Fitting a nanobody to a DUF1826 domain-containing protein

How does a binder grip a surface where small nonpolar groups and exposed backbone lie among charges of both signs? This site on a DUF1826 domain-containing protein from Alphaproteobacteria poses that problem to a 122-residue nanobody. Every structure and every effect on binding described here comes from computation, not from experiment.

Target sequence: MRIGPDFSAVAGAPRVVEGAGETVLHRIGDNKVALAIWHRESLAGLERWLDDLPADRLPVGHFIGPAACVPARLETFCDLAGAEASSERQAFVEDVARLARTFAALSGGPLIDLRLDAVAHDSCWRFHRDHVGYRLNATYRGPGTQWLPPEHSVRALRSQRRYRGPLNEMPRFAVGLFKGVVRAGVGAIVHRSPPVAGSGRTRLFLCVNEVPEDD

Starting nanobody: QVQLVESGGGSAQPGGSLRLSCAVSGSDFEIIALGWFRQAPGKQRELVARITSIGNRKNYADSVKGRFTISRDNGWNTVYLQSNSLKPEDSAVYYCNVYALNEEKERIVEYWGQGTQVTVSS

Computed backbone of the complex, before any changes:
């Protein structure tokens, strides 16, 4: 995969765009943008359904393939988890499938790498940049991804759990579209999973990565 | 809203060529991706080729690489699929597929054509 000339970061300039419309995701095409956040209104009915599922019934899984296959794969994840068929389950599957198709259309590749995880530990608690091309994420249950204004990146990467500066959090259901190091170099946004260990809470989040291909 | 009209389908001999076209019309849209999918009887619809506006990148299914070429006009009003070295297994209904920004609804919307039949004789 090639890295284009727009990976040269402009020091001090904001590289994150946010909006209430899905169209904000297309802003990722701007060479100055490394993160686009689509703030979504509530997903009708899904919030309670997701919160009421026992942790061992949360749908999880990993799939690499065409976005068109995602509905069937998500149904399988739900069946294996024992999540009962319902209109809420159908709406969840369709939301994930829509995000997968939109990601594929924006990133262009014939395949996507989709992971749906349920996490009760601090697996990605360290501040980091992603080592991928494009990544889409959304949190369906529990706290959202924490991210940093670019001017605080060096301090956060250095101090890690001692970092006390500004820290942003993506709200529940918000969709983040990131350029990773492959596409943005040092301009990639530093972020982490929120700490959840010992809280009794299980985080459910979607992560969709661009599949690398030979150039 | 967006309207899609496919043309250029028909019959071909093995080794032959066809050029598919899809005219994209409508108002108040910005194209994100233009592409072609196909579906043979009893099979799932599959991506054949796509052009994305970000990076103006072209992507192809492995089964058509080196044989098919996707292109567009400068205005993003027409997408073409030049289908060379056709094989019987390329026989399918070919669908134009478009993702576009709908600024009025603040959404990204997917559109499909009606489909055009391609038949390659064995």

Residues are numbered sequentially along each chain, not by an antibody scheme. All changes are in the binder, and each mutant is built on and compared with the running best, initially the starting nanobody.

1. Binder I32 in CDR1 rests on target H26 and L106, I54 in CDR2 on H26 and G29, and Y99 in CDR3 on A105. Is I32V/I54L/Y99N predicted to be the better binder? No, it is predicted comparable, and the start remains the running best. The new side chains keep those partners, and L54 also reaches target L106. Added packing may be offset by hydrogen bonds lost elsewhere, to target S107 and R98.

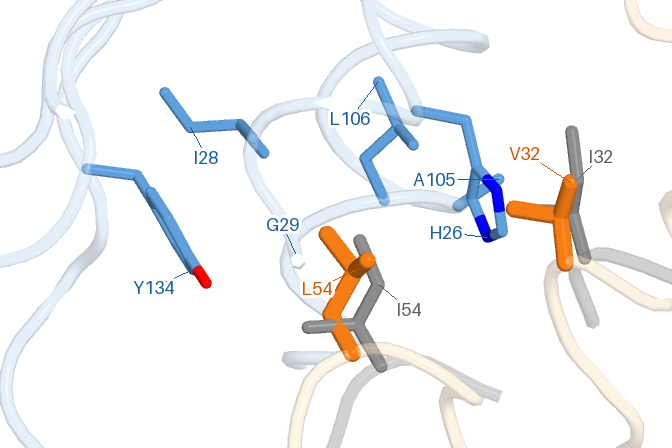
I54L and I32V near target H26, G29 and L106, with old side chains gray, new ones orange and target residues blue. In every panel, a dashed line is a polar contact in that particular model; some don't hold up in repeat predictions, and the text doesn't count them.

2. Binder I108 in CDR3 lies against target E22, and its backbone hydrogen-bonds to E22 and R98. True or false: I108R strengthens binding? False; predicted binding is far weaker. The model finds no reliable placement for the nanobody, perhaps because a long, charged side chain fits poorly against these helices.

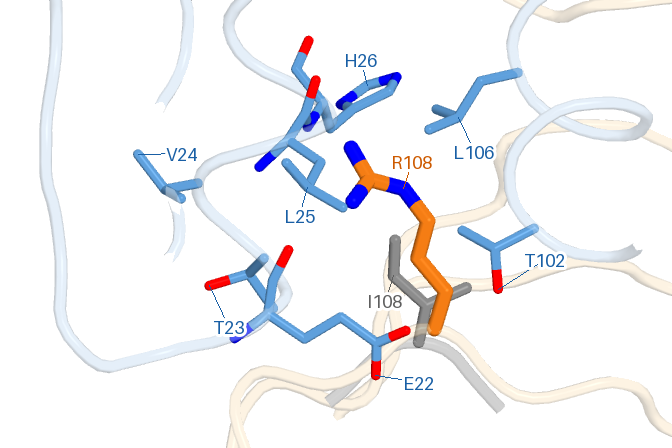
I108R, overlaid on the earlier design's pose, near target E22, T102 and L106.

3. In CDR2, binder S53 hydrogen-bonds to target H26, while R57 bonds to the S107 backbone and pairs with E210 and E213. Binder E106 in CDR3 touches target G21 and shares a backbone hydrogen bond with E22. Will the target be bound less tightly after S53R/R57P/E106Y? Yes, far less tightly in the prediction, with no dependable complex. Crowding at 53 or proline's inability to form salt bridges could be responsible.

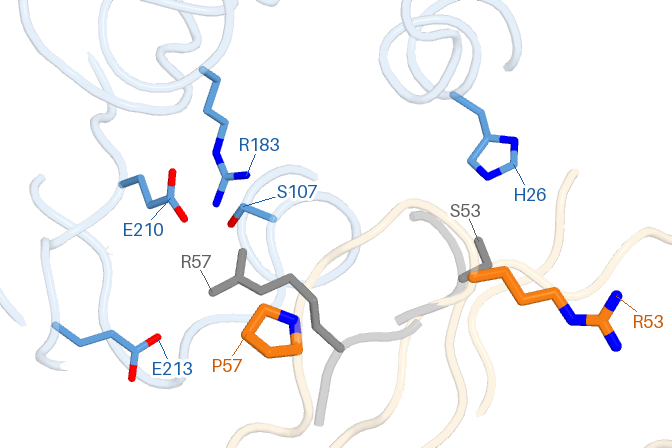
R57P and S53R, overlaid on the earlier design's pose, near target H26, S107, E210 and E213.

4. Is I108S, which replaces the binder isoleucine lying against target E22, predicted to be the better binder? No, it is predicted far worse, and its placement is uncertain. Since both a small and a large polar residue do badly here, the position probably needs nonpolar bulk.

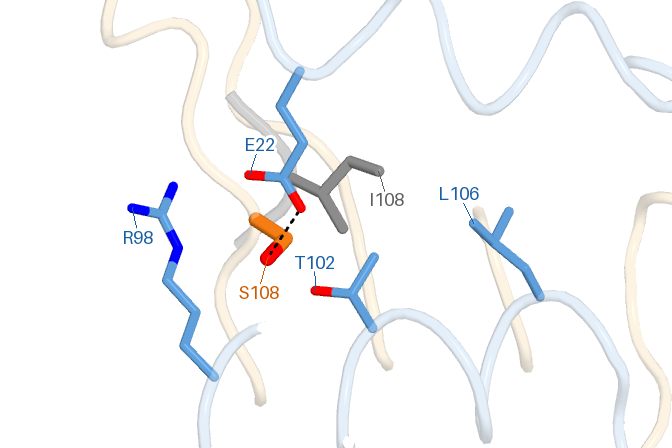
I108S beside target E22, R98, T102 and L106.

5. Binder Y99 sits against A105 on a target helix. True or false: Y99F strengthens binding? True, predicted binding improves, and this mutant becomes the running best. F99 keeps A105 and also lies against target R101. Only a hydroxyl is removed, so a less polar ring may better suit the alanine methyl and the arginine's hydrocarbon stem.

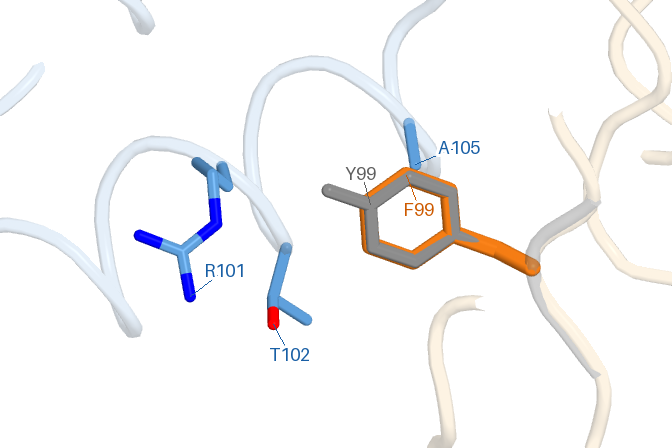
Y99F beside target R101, T102 and A105.

6. In CDR2, binder R50 hydrogen-bonds to the target's A104 backbone and touches A105, T52 rests on G108, and S53 bonds to H26. Will the target be bound less tightly after R50F/T52R/S53T? Yes, modelled binding is far weaker, and no convincing complex emerges. Phenylalanine cannot supply arginine's hydrogen bond, and R52 may be too large, but these effects cannot be separated.

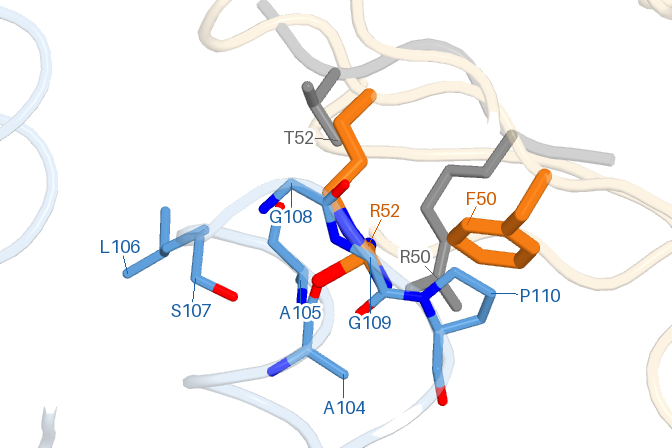
T52R and R50F along the target stretch from A104 to P110.

7. Binder R57 bonds to the target's S107 backbone and pairs with E210 and E213, close to the like charge of R183. Is R57K predicted to be the better binder? No, it is predicted comparable and is not kept. K57 retains both salt bridges, still near R183, but loses the backbone bond, which suggests that this bond is dispensable.

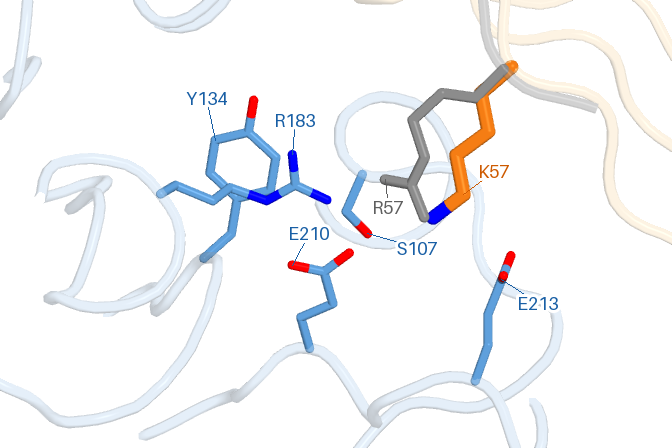
R57K among target S107, R183, E210 and E213.

8. Binder R50 and R57 hydrogen-bond to the target backbone at A104 and S107 respectively, and R57 also makes its salt bridges. True or false: R50T/R57I strengthens binding? False; computed binding is much weaker, without a trustworthy placement. Shorter, uncharged side chains probably cannot reproduce those polar links, though either change could dominate.

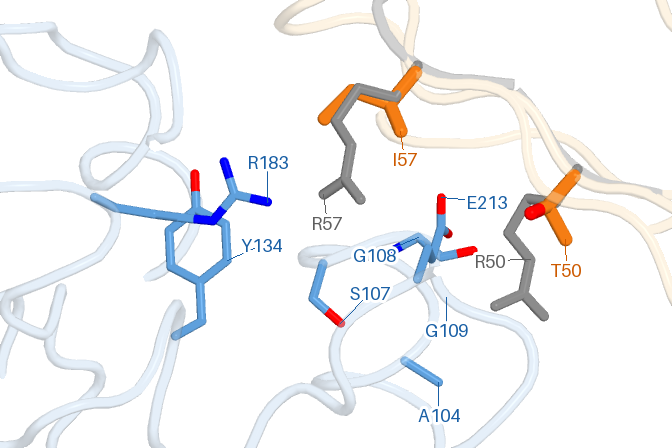
R57I and R50T, overlaid on the earlier design's pose, near target A104, S107 and E213.

9. Binder I32 rests on target H26 and L106, R57 engages S107, E210 and E213, and R107 in CDR3 only grazes E22 and T23. Will the target be bound less tightly after I32V/R57K/R107A? No, it is predicted to be bound more tightly, and all three changes enter the running best. V32 and A107 keep the same neighbours, K57 has no stable contact in this model, and binder I108 gains packing against target L106. That packing or the reduced positive charge may help, but the contacts single out no one change.

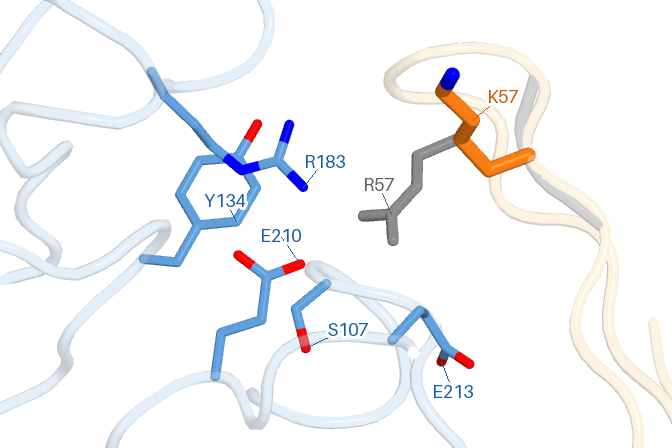
R57K with target S107, Y134, R183, E210 and E213.

10. Binder A33 in CDR1 touches target A105, while G55 in CDR2 has no consistent partner. Is A33S/G55E predicted to be the better binder? Yes, it is predicted better and becomes the running best. S33 stays on A105, while E55 hydrogen-bonds to target Y134 and forms a salt bridge with R183. Pairing that arginine with an acid is the likeliest reason, although nearby packing also shifts and neither change is tested alone.

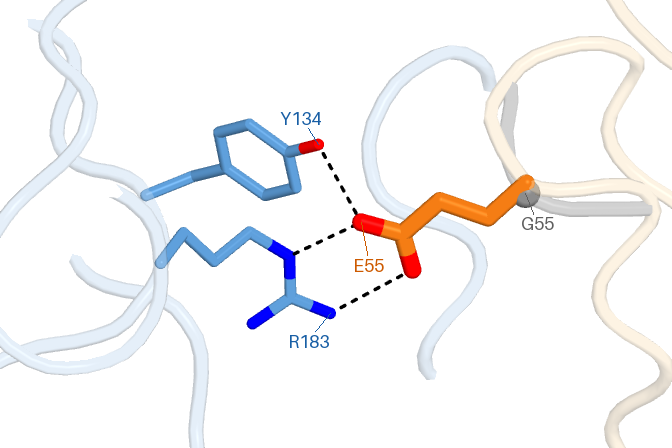
G55E beside target Y134 and R183.

11. Binder S33 touches target A105, S53 bonds to H26, and E55 holds Y134 and R183. True or false: S33T/S53R/E55Y strengthens binding? False; predicted binding falls sharply. T33 hardly reaches A105, R53 finds no lasting partner, and Y55 contacts Y134 and R183 without the salt bridge. Losing both the H26 bond and the charge pair plausibly explains the drop.

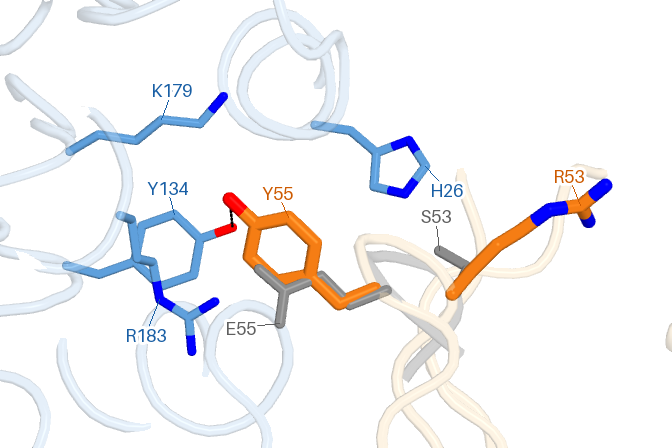
E55Y and S53R near target H26, Y134, K179 and R183.

12. Binder S33 lies on target A105, and E106 bonds backbone to backbone with target E22. Will the target be bound less tightly after S33N/E106R? Yes, less tightly, according to the model. N33 and R106 add hydrogen bonds to the target backbone at A105 and A20, but binder R50 loses its packing on A105, and binder E110 its salt bridge with target R101. The new bonds apparently do not repay those losses.

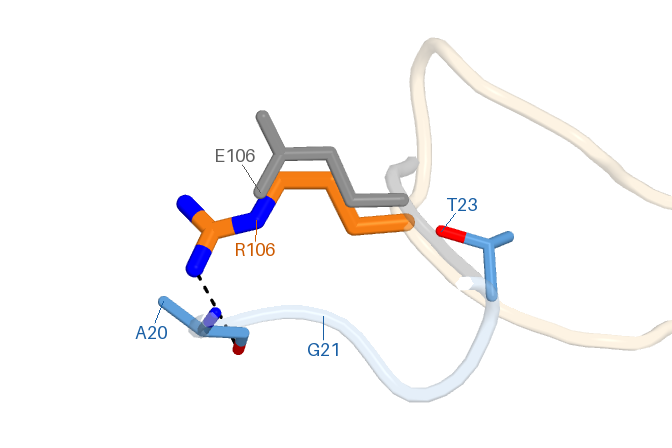
E106R beside target A20, G21 and T23.

13. Binder E55 engages target Y134 and R183, and L101 in CDR3 covers target T23 and H26. Is E55Q/L101D predicted to be the better binder? No, it is predicted worse. Q55 makes only a hydrogen bond to R183, D101 keeps its neighbours and bonds to H26, and binder I108 loses target L106. The cost may come from neutralizing a salt bridge, from putting charge where leucine packed, or from both.

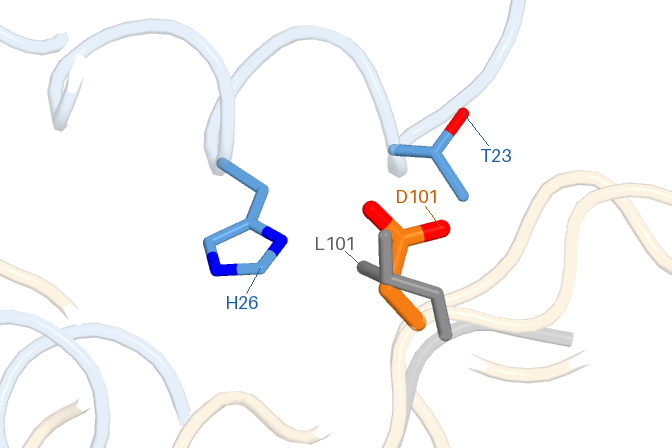
L101D beside target T23 and H26.

14. Binder N59 in CDR2 rests on G108 in a target loop. True or false: N59Q strengthens binding? False; predicted binding is essentially unchanged, and the running best stands. Q59 extends to target G109 and P110 and hydrogen-bonds to E213. These extra contacts may only just repay the cost of ordering a longer polar side chain.

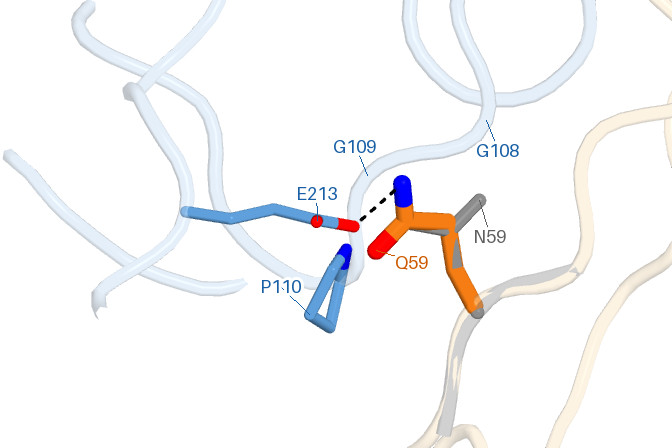
N59Q beside target G108, G109, P110 and E213.

15. Binder S53 bonds to target H26, F99 lies on R101 and A105, and I108 nestles against E22, T102 and L106. Will the target be bound less tightly after S53K/F99Y/I108V? Yes, it is expected to be bound far less tightly. K53 has no stable partner, and V108 retains only E22. Y99 keeps both contacts, but the salt bridge from binder E110 to target R101 disappears. The missing H26 bond, reduced packing and restored hydroxyl could all contribute.

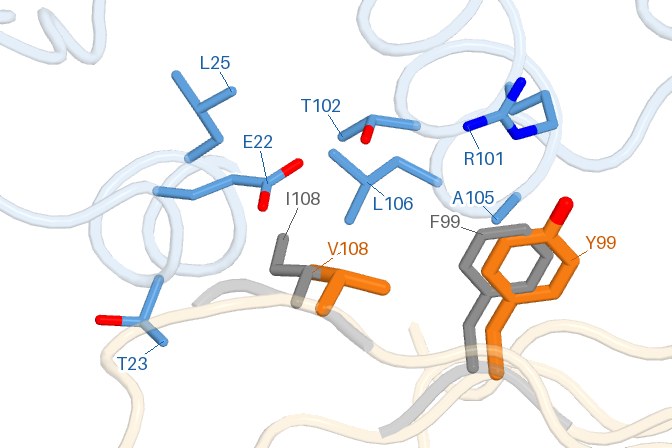
I108V and F99Y near target E22, R101, T102, A105 and L106.

16. Binder R50 contacts target A104, A105 and G108, E55 holds Y134 and R183, and F99 covers R101 and A105. Is R50Y/E55S/F99L predicted to be the better binder? No, it is predicted far worse. The complex is too uncertain for its contacts to explain why, though giving up two charged anchors and the ring at 99 together is plausibly costly.

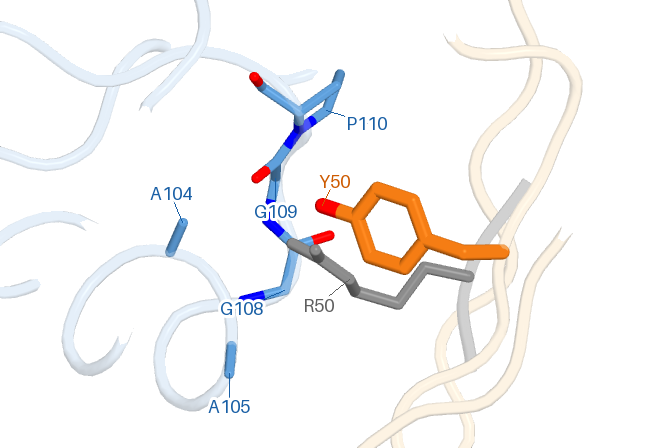
R50Y near target A104, A105, G108 and P110.

Which design comes out best overall? Mutant 10 does, carrying I32V/A33S/G55E/R57K/Y99F/R107A. It is predicted to bind far better than the start, and its interface is modelled with confidence.

Final nanobody: QVQLVESGGGSAQPGGSLRLSCAVSGSDFEIVSLGWFRQAPGKQRELVARITSIENKKNYADSVKGRFTISRDNGWNTVYLQSNSLKPEDSAVYYCNVFALNEEKEAIVEYWGQGTQVTVSS

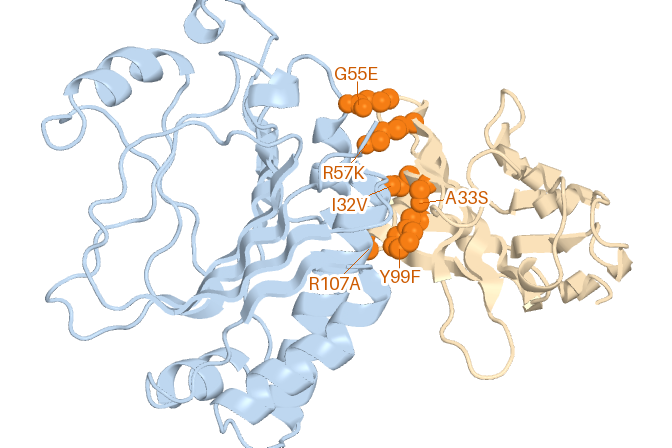
The whole final complex, with the target pale blue, the binder pale orange and side chains that differ from the start as orange spheres.

What does this target want from a binder? Against its helices, the predictions favor nonpolar side chains: binder I108 on target E22, T102 and L106, binder F99 on R101 and A105, and binder V32, I54 and L101 around H26. Single changes give the clearest evidence, supporting isoleucine over arginine or serine at 108 and phenylalanine over tyrosine at 99.

Around that patch, they favor matched polar partners: binder R50 for the target's A104 backbone, a small S53 for H26, acidic E55 for Y134 and R183, and E110 for R101. Either lysine or arginine serves at 57, near target E210. Support for 50, 53 and 55 comes from combined changes, and E110 is never varied, so these preferences are less certain.

The predictions disfavor polar replacements at 108, long basic residues at 53, and combinations that remove R50 or the charge at 55. They give little reason to add hydrogen bonds at the expense of existing packing and salt bridges.